Q: What surface does this binder cover?

A: It covers a leucine-rich helix at the C-terminal end of the target, along with a neighbouring loop. The target is 2-C-methyl-D-erythritol 4-phosphate cytidylyltransferase from Nocardia farcinica. All structures and effects discussed here are computed predictions, untested by experiment.

Q: The target's sequence is: MNDADNDGSVVALVPAAGRGVRLGEKSPKAFVPVGGTPMVRLAVDGLLAAGVVDRIIVMVPAEWVESAVALLPPSEVVRVVVGGAERTDSVRAGLAAAPDAGYFLVHDAARALTPPALIGRIVGELRAGRRAVVPALPVVDTVKSVDAAGVVTGTPDRAALRAVQTPQGFTADLLRAAYAADVPATDDAGLVERLGEPVHTVAGDPLAFKITTPLDLRLAETLLDRRAAL

The starting design, a 65-residue minibinder, is: SSEEEERFREFEREALKYEDMLKRGKIDPAEYIQQIMKLAKKYARGNDDLAVEMFKYMLDRLYER

Folding the sequences together gives this model.
């Protein structure tokens, strides 16, 4: 084990500029309250509670910077920066704001209930020498491949499939290289895969579900109400 | 309604199987909550008030001890 590989700072990037259309909101979806607390605040609280994240950078639309500062924890390690039109533009802004990072975590604000223990697992694997690590759950439903006409072409082996979550963790050099290529992908691990680098999985957590619909929001609120009452 | 009552009973029968698994240590509380959420969505069939009622019912059982 190389001590230099273990010394780098962990910086979490939270892109929060996306609109909340599926939640029935015109404002950024990251600011939709769950039980009275904005999703982005809950996500940041989880990253802080993990105890392994040195800095958190939240990327928001320019007109939301003052609101974000007011709604996020008053902590020296939490910064707000202006994001971009697309998620990848926001992540690029976050990368630029932390040139000295050793590791990055990229985390969806909509996974507001992500347990600190899951965050700890990701960072633990990075510090143990993995260059790219994502949390994942088994796929429980049968998945079909289809052609352009919608006709089934096959049934992938679901034992070999995983449903990925965030935070997704990377060495800083690897994530910067992935973003320099400027090619499309559906998640940050996908950009790293295009460089030919291995992406490792750890056990995900069902509580890290993405809040995407009004029902998801109500279920998350119900869960918080019950957990807070204990 | 009578249809909503039937859907709730179907939900409850399946949810109690997961509750038994939790009590026997076969799944942890996070897995349990995820499964109850999935069942509530399944049996409510687009009736969001009913889904919340189903989910709340099982959470009350989990946290009210």
């Amino acid at each position: 084990m190389n001590d230099a590989d273990n010394d780098g700072s962990v910086v979490a990037l939270v892109p929060a500029a996306g609109r909340g259309v599926r939640l029935g909101e015109k404002s950024p979806k990251a600011f939709v309250p769950v039980g009275g607390t904005p999703m982005v605040r809950l996500a940041v609280d989880g990253l802080l509670a993990a105890g392994v994240v040195d800095r958190i950078i939240v990327m928001v639309p320019a007109e939301w910077v003052e609101s974000a500062v007011a709604l996020l924890p008053p902590s020296e390690v939490v910064r707000v920066v202006v994001g971009g039109a697309e998620r990848t533009d926001s992540v690029r802004a976050g990368l630029a704001a932390a040139p000295d990072a050793g590791y990055f975590l990229v985390h969806d604000a909509a996974r507001a209930l992500t347990p600190p223990a899951l965050i700890g697992r990701i960072v633990g694997e990075l510090r143990a020498g993995r260059r790219a690590v994502v949390p994942a759950l088994p796929v429980v439903d049968t998945v079909k491949s289809v052609d352009a006409a919608g006709v089934v072409t096959g049934t992938p082996d679901r034992a070999a499939l995983r449903a990925v979550q965030t935070p997704q963790g990377f060495t800083a050099d690897l994530l910067r290289a992935a973003y320099a290529a400027d090619v499309p992908a559906t998640d940050d691990a996908g950009l790293v895969e295009r460089l030919g680098e291995p992406v490792h999985t750890v056990a995900g957590d069902p509580l890290a579900f993405k809040i995407t619909t009004p029902l998801d929001l109500r279920l998350a609120e119900t869960l918080l109400d019950r957990r807070a009452a204990l | 309604s009578s249809e909503e009552e039937e859907r709730f009973r179907e939900f409850e029968r399946e949810a109690l199987k997961y509750e038994d698994m939790l009590k026997r240590g076969k799944i942890d509380p996070a897995e349990y909550i995820q499964q109850i959420m999935k069942l509530a969505k399944k049996y409510a069939r687009g009736n969001d008030d009913l889904a919340v009622e189903m989910f709340k019912y099982m959470l009350d059982r989990l946290y009210e001890r």

How do they meet?

A: Through the binder's second and third helices. Its I33, M37, F55 and L59 cover a largely nonpolar patch formed by target F209, L219, T222 and L223. Around them, binder K38, K41, D49 and D60 form salt bridges with target D141, D216, R218 and R226, respectively.

Q: Call the best design so far the template, with every swap made in the binder. If the template acquires V52Y/Y63Q, which direction would binding move?

A: Sharply downward, most likely, so the template stays. In the third helix, V52 rests against target R218, and Y63 against target R226 and L230. The variant cannot be placed reliably on the target, so there are no new contacts to interpret, and neither swap can be blamed alone.

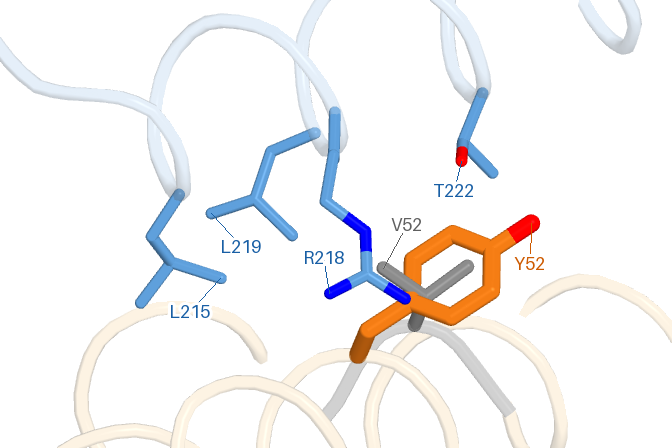
V52Y, with the old side chain in gray, the new one in orange, and target L215, R218, L219 and T222 in blue. Only one of the repeated predictions is pictured each time, with dashes for its possible hydrogen bonds; the text goes by what most predictions agree on, which may be fewer bonds.

Q: Would the Y63I variant be a stronger or a weaker candidate for binding?

A: Stronger, by prediction, and it becomes the template. Isoleucine keeps the tyrosine's contacts with target R226 and L230 and adds A229, while binder L62 now also meets L230. A compact, branched hydrophobic side chain may let the two helix ends fit together more closely.

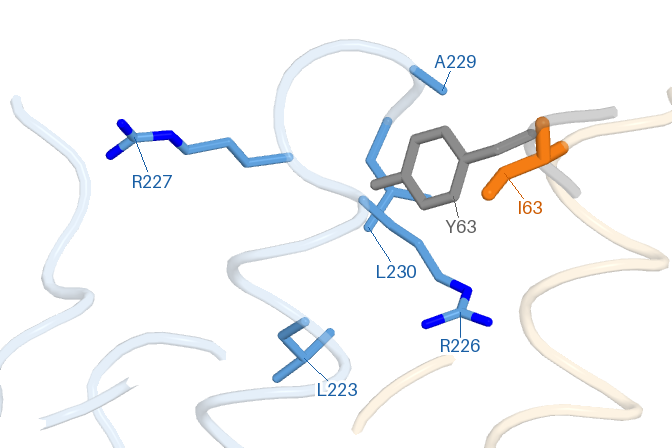
Y63I beside target L223, R226, R227, A229 and L230.

Q: If we introduce K38R/K56A, should we expect the binder to improve?

A: Yes, a slight improvement is expected, and both swaps carry forward. In the second helix, R38 keeps the salt bridge to target D141 and also reaches V140. In the third, K56 lies against target R226, whereas alanine only grazes T222 and R226. Arginine's reach or the removal of a positive charge near R226 might help, but this pair cannot separate the two.

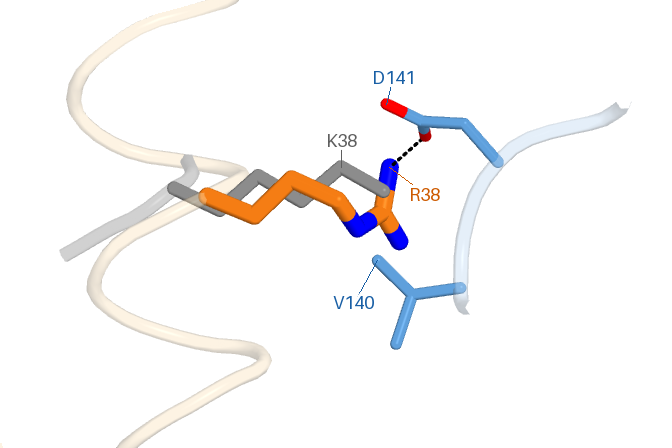
K38R beside target V140 and D141.

Q: Does R24K improve predicted binding?

A: No, it comes out roughly neutral and is not kept. Position 24 is in the binder's first helix, where neither side chain makes lasting contact with the target, and the swap preserves the charge.

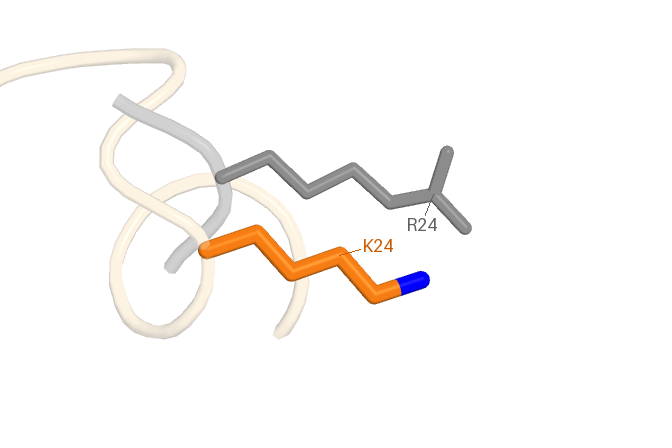
R24K, with no target residue near enough to draw.

Q: Suppose the template acquires A30V/F55V. Which way would binding move?

A: Downward, the prediction says, so neither is kept. Position 30, in the second helix, touches target P206 either way. F55 spans target L219, T222 and L223, but valine there reaches only L219. Binder M37 and K41 also lose L219, while M37 picks up target L223 and binder L59 picks up L230. Removing the ring plausibly leaves the centre underfilled, though A30V may contribute.

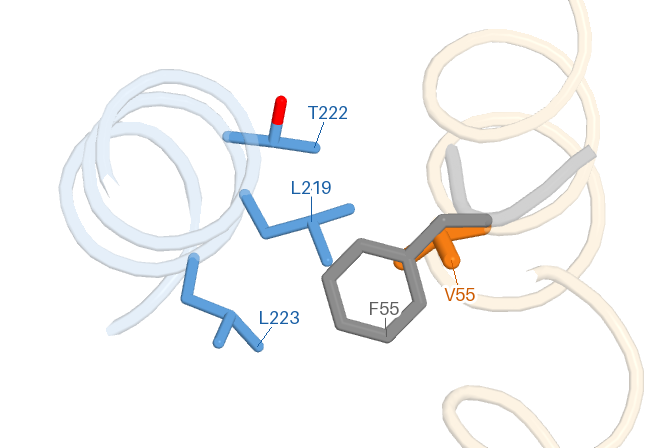
F55V beside target L219, T222 and L223.

Q: Would P29F/A30G make a stronger or a weaker candidate?

A: Stronger, as modelled, and this is the new template. P29, early in the second helix, has no persistent target contact, whereas phenylalanine reaches target L207, L223 and L230, linking the loop to the helix. A30 sits against target P206, and glycine only brushes D205, P206 and L207. Binder R38 loses its packing with target V140, and binder K41 with L219. The new hydrophobic contact probably outweighs these losses, perhaps with glycine making room, but neither swap is seen alone.

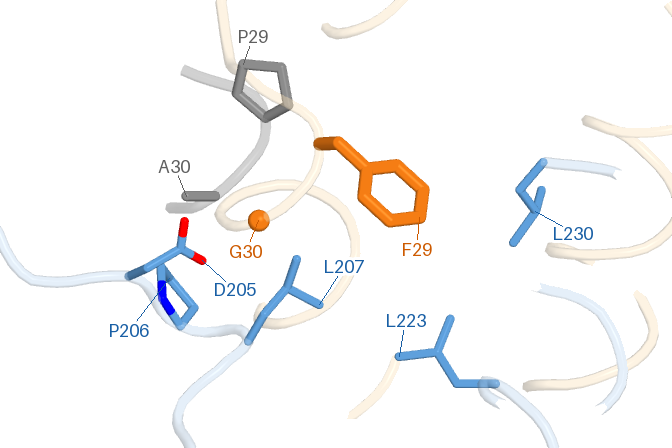
P29F/A30G beside target D205, P206, L207, L223 and L230.

Q: With E31V/V52W, should we expect an improvement?

A: No, expect a decline, and the template stands. Position 31, in the second helix, only skims target P206 before and after. W52 keeps valine's contact with target R218 and adds a hydrogen bond to T222. These contacts do not explain the decline. Tryptophan may fit the site poorly, although E31V could also matter.

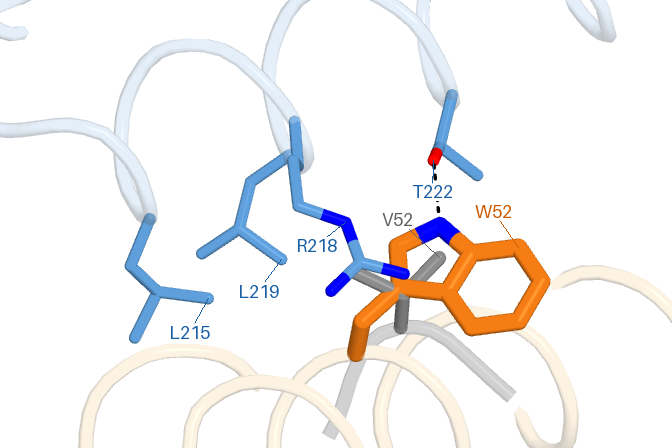
V52W beside target L215, R218, L219 and T222.

Q: Does F55R/I63M improve binding?

A: No, predicted binding is far worse, and the pair is dropped. In the template, F55 covers target L219, T222 and L223, and I63 covers R226, A229 and L230. The variant has no trustworthy bound arrangement. Burying arginine's charge among leucines is a likely cost, but methionine's share is unknown.

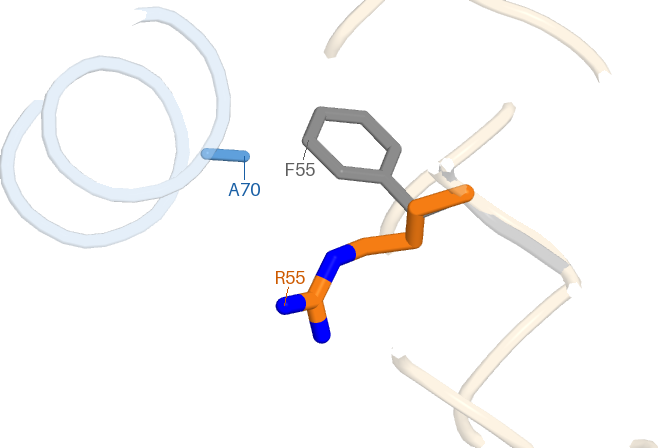
F55R, with the old binder laid onto the new pose and target A70 drawn.

Q: If the template takes on I33V/R65Q, where would binding go?

A: Probably nowhere; the prediction stays flat and the template is unchanged. In the second helix, valine touches target L207 and L223 just as isoleucine does, despite being a carbon smaller. Position 65, at the binder's tail, has no stable target contact as either residue.

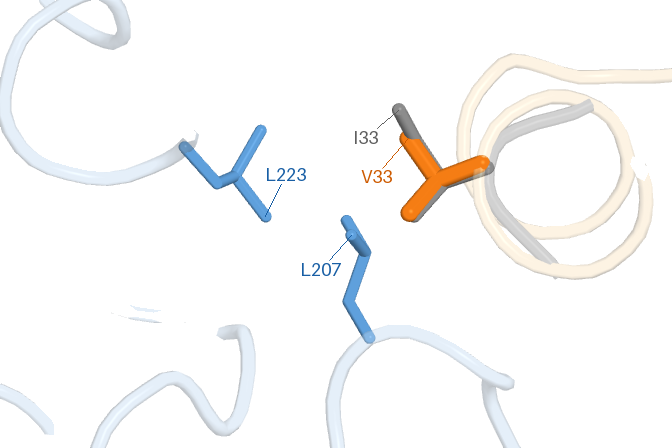
I33V beside target L207 and L223.

Q: Would the E10L/A56K variant be stronger or weaker?

A: Neither; it is predicted to be equivalent and is not adopted. Position 10, in the first helix, stays out of the interface. Where A56 only grazes target T222 and R226, the restored lysine lies against R226, bringing like charges together. Added packing may offset the repulsion, or the position may simply matter little.

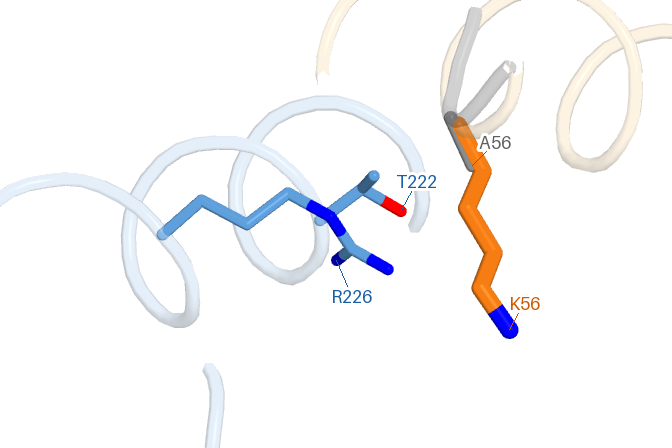
A56K beside target T222 and R226.

Q: If we introduce I33V alone, should the binder improve?

A: No, expect no meaningful change, so I33 stays. Contact with target L207 and L223 again survives, suggesting that either branched side chain serves here.

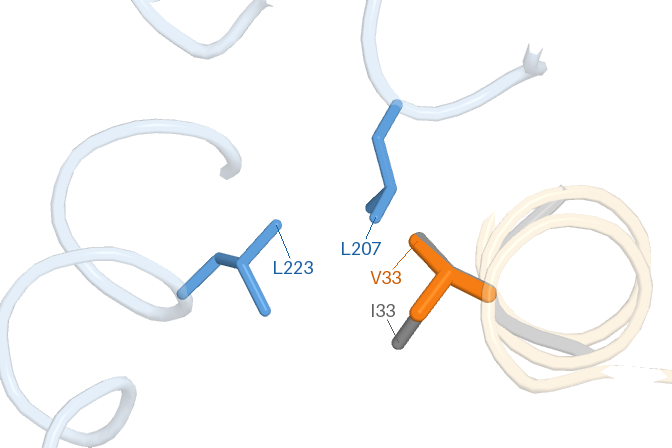
I33V with target L207 and L223.

Q: Does Q34D/D49Q improve binding?

A: No, it is modelled as roughly neutral, and neither swap is kept. In the second helix, aspartate leans on target P206 as Q34 does. In the third, D49's salt bridge to target R218 becomes a hydrogen bond from glutamine. A neutral polar partner may be enough for that arginine, unless the two swaps offset each other.

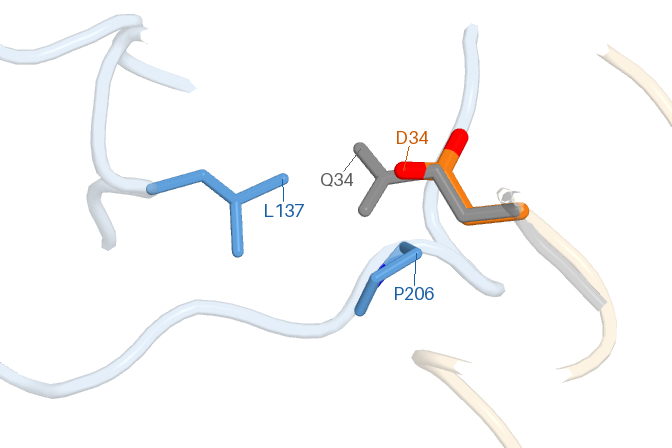
Q34D beside target L137 and P206.

Q: Imagine the template acquires only E10L. Which direction would binding move?

A: Most likely neither; predicted binding holds level, and E10 remains. Neither glutamate nor leucine engages the target here. This also suggests that A56K is close to neutral in the earlier pair.

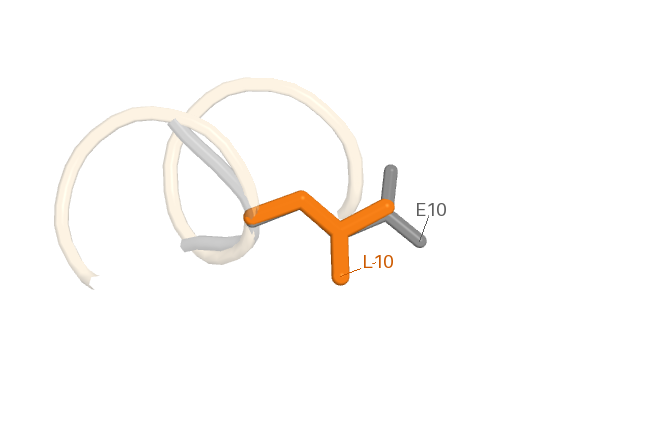
E10L, with no target residue within drawing range.

Q: Would V52H give a stronger or a weaker candidate?

A: Weaker, by prediction, so valine stays. Histidine still rests on target R218 and adds hydrogen bonds to R218 and T222, but binder L59 loses contact with target R226. As a lone swap, this ties the decline to position 52. A larger, polar ring may disturb the third helix's fit by more than its hydrogen bonds repay, which is consistent with the tyrosine and tryptophan variants.

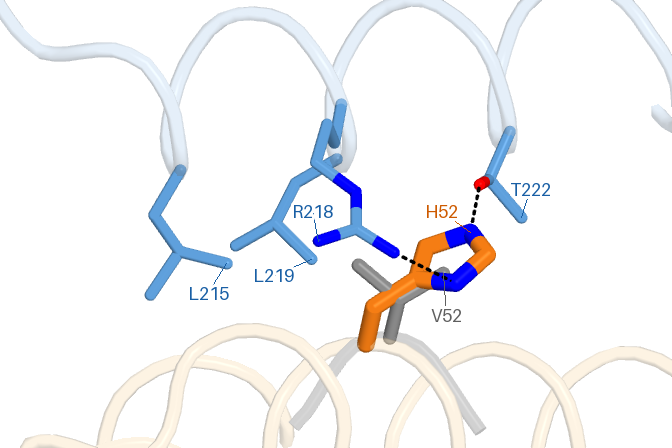
V52H beside target L215, R218, L219 and T222.

Q: Should we expect an improvement from G30V/K41Y?

A: No, expect a large decline, leaving the template as it is. V30 presses on target D205 and P206, which glycine only brushes. Further along the second helix, Y41 keeps lysine's contact with target L215 and adds L219, but trades the D216 salt bridge for a hydrogen bond.

Other contacts shift too. Binder F29 loses target L207 and L230, binder I33 exchanges L207 for P206, and binder Q34 gains target L137 and a hydrogen bond to the backbone of P138. Added bulk may displace the helix, and the lost charge pair may also cost something, but the swaps' effects cannot be separated.

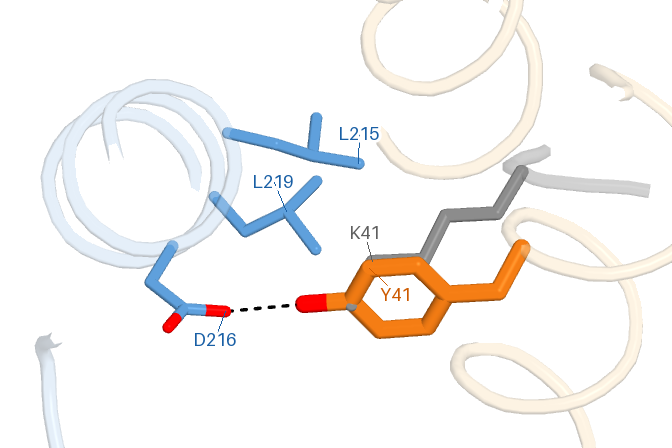
K41Y beside target L215, D216 and L219.

Q: Does V52S/L59M improve binding?

A: No, it makes predicted binding worse and is not kept. Serine gives up valine's packing against target R218, making only glancing contact there and with L215, L219 and T222. Also in the third helix, M59 retains target T222 and R226 but loses leucine's contact with L223. Both swaps thin the nonpolar packing, so either could be responsible.

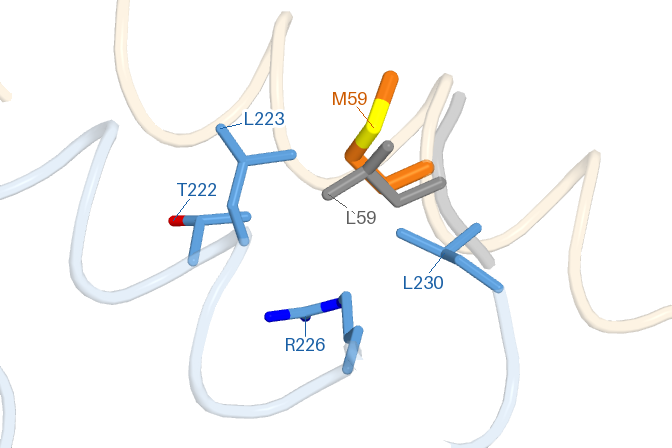
L59M beside target T222, L223, R226 and L230.

Q: Which design is best overall?

A: The one carrying P29F/A30G/K38R/K56A/Y63I, which is predicted to be far better than the start and has a confidently modelled interface. Its sequence is: SSEEEERFREFEREALKYEDMLKRGKIDFGEYIQQIMRLAKKYARGNDDLAVEMFAYMLDRLIER

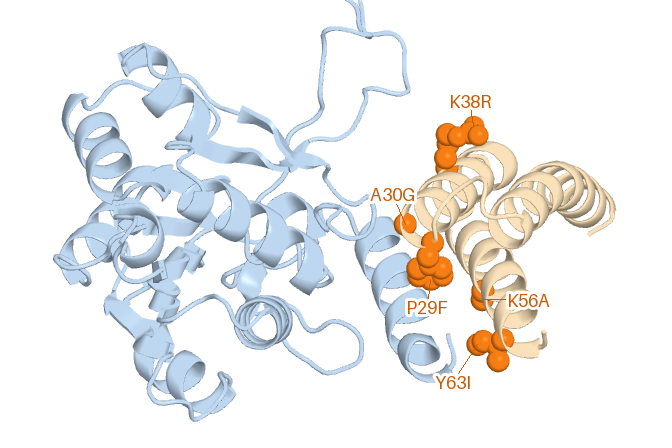
The whole final complex, with the target in pale blue, the binder in pale orange, and side chains that differ from the start as orange spheres.

Q: What does this target want from a binder?

A: The predictions favor hydrophobic cover along the target's terminal helix and adjacent loop. Binder M37, F55 and L59 fill the centre around target L219 and L223, with isoleucine or valine at 33. An aromatic F29 paired with a tiny G30 extends that cover over target L207 and L230, and a branched I63 suits the helix end. At binder position 52, compact valine fares best.

Around the rim, binder K41, D49 and D60 pair with target D216, R218 and R226, although glutamine appears acceptable at 49. Binder positions 10, 24, 56 and 65 seem tolerant of the swaps tried.

The predictions argue against histidine at 52. With less certainty, because the swaps come in pairs, they also disfavor larger rings or serine there, a small or charged residue at 55, and added bulk at 30 and 41. On this surface, they favor preserving snug nonpolar packing over adding hydrogen bonds at its expense.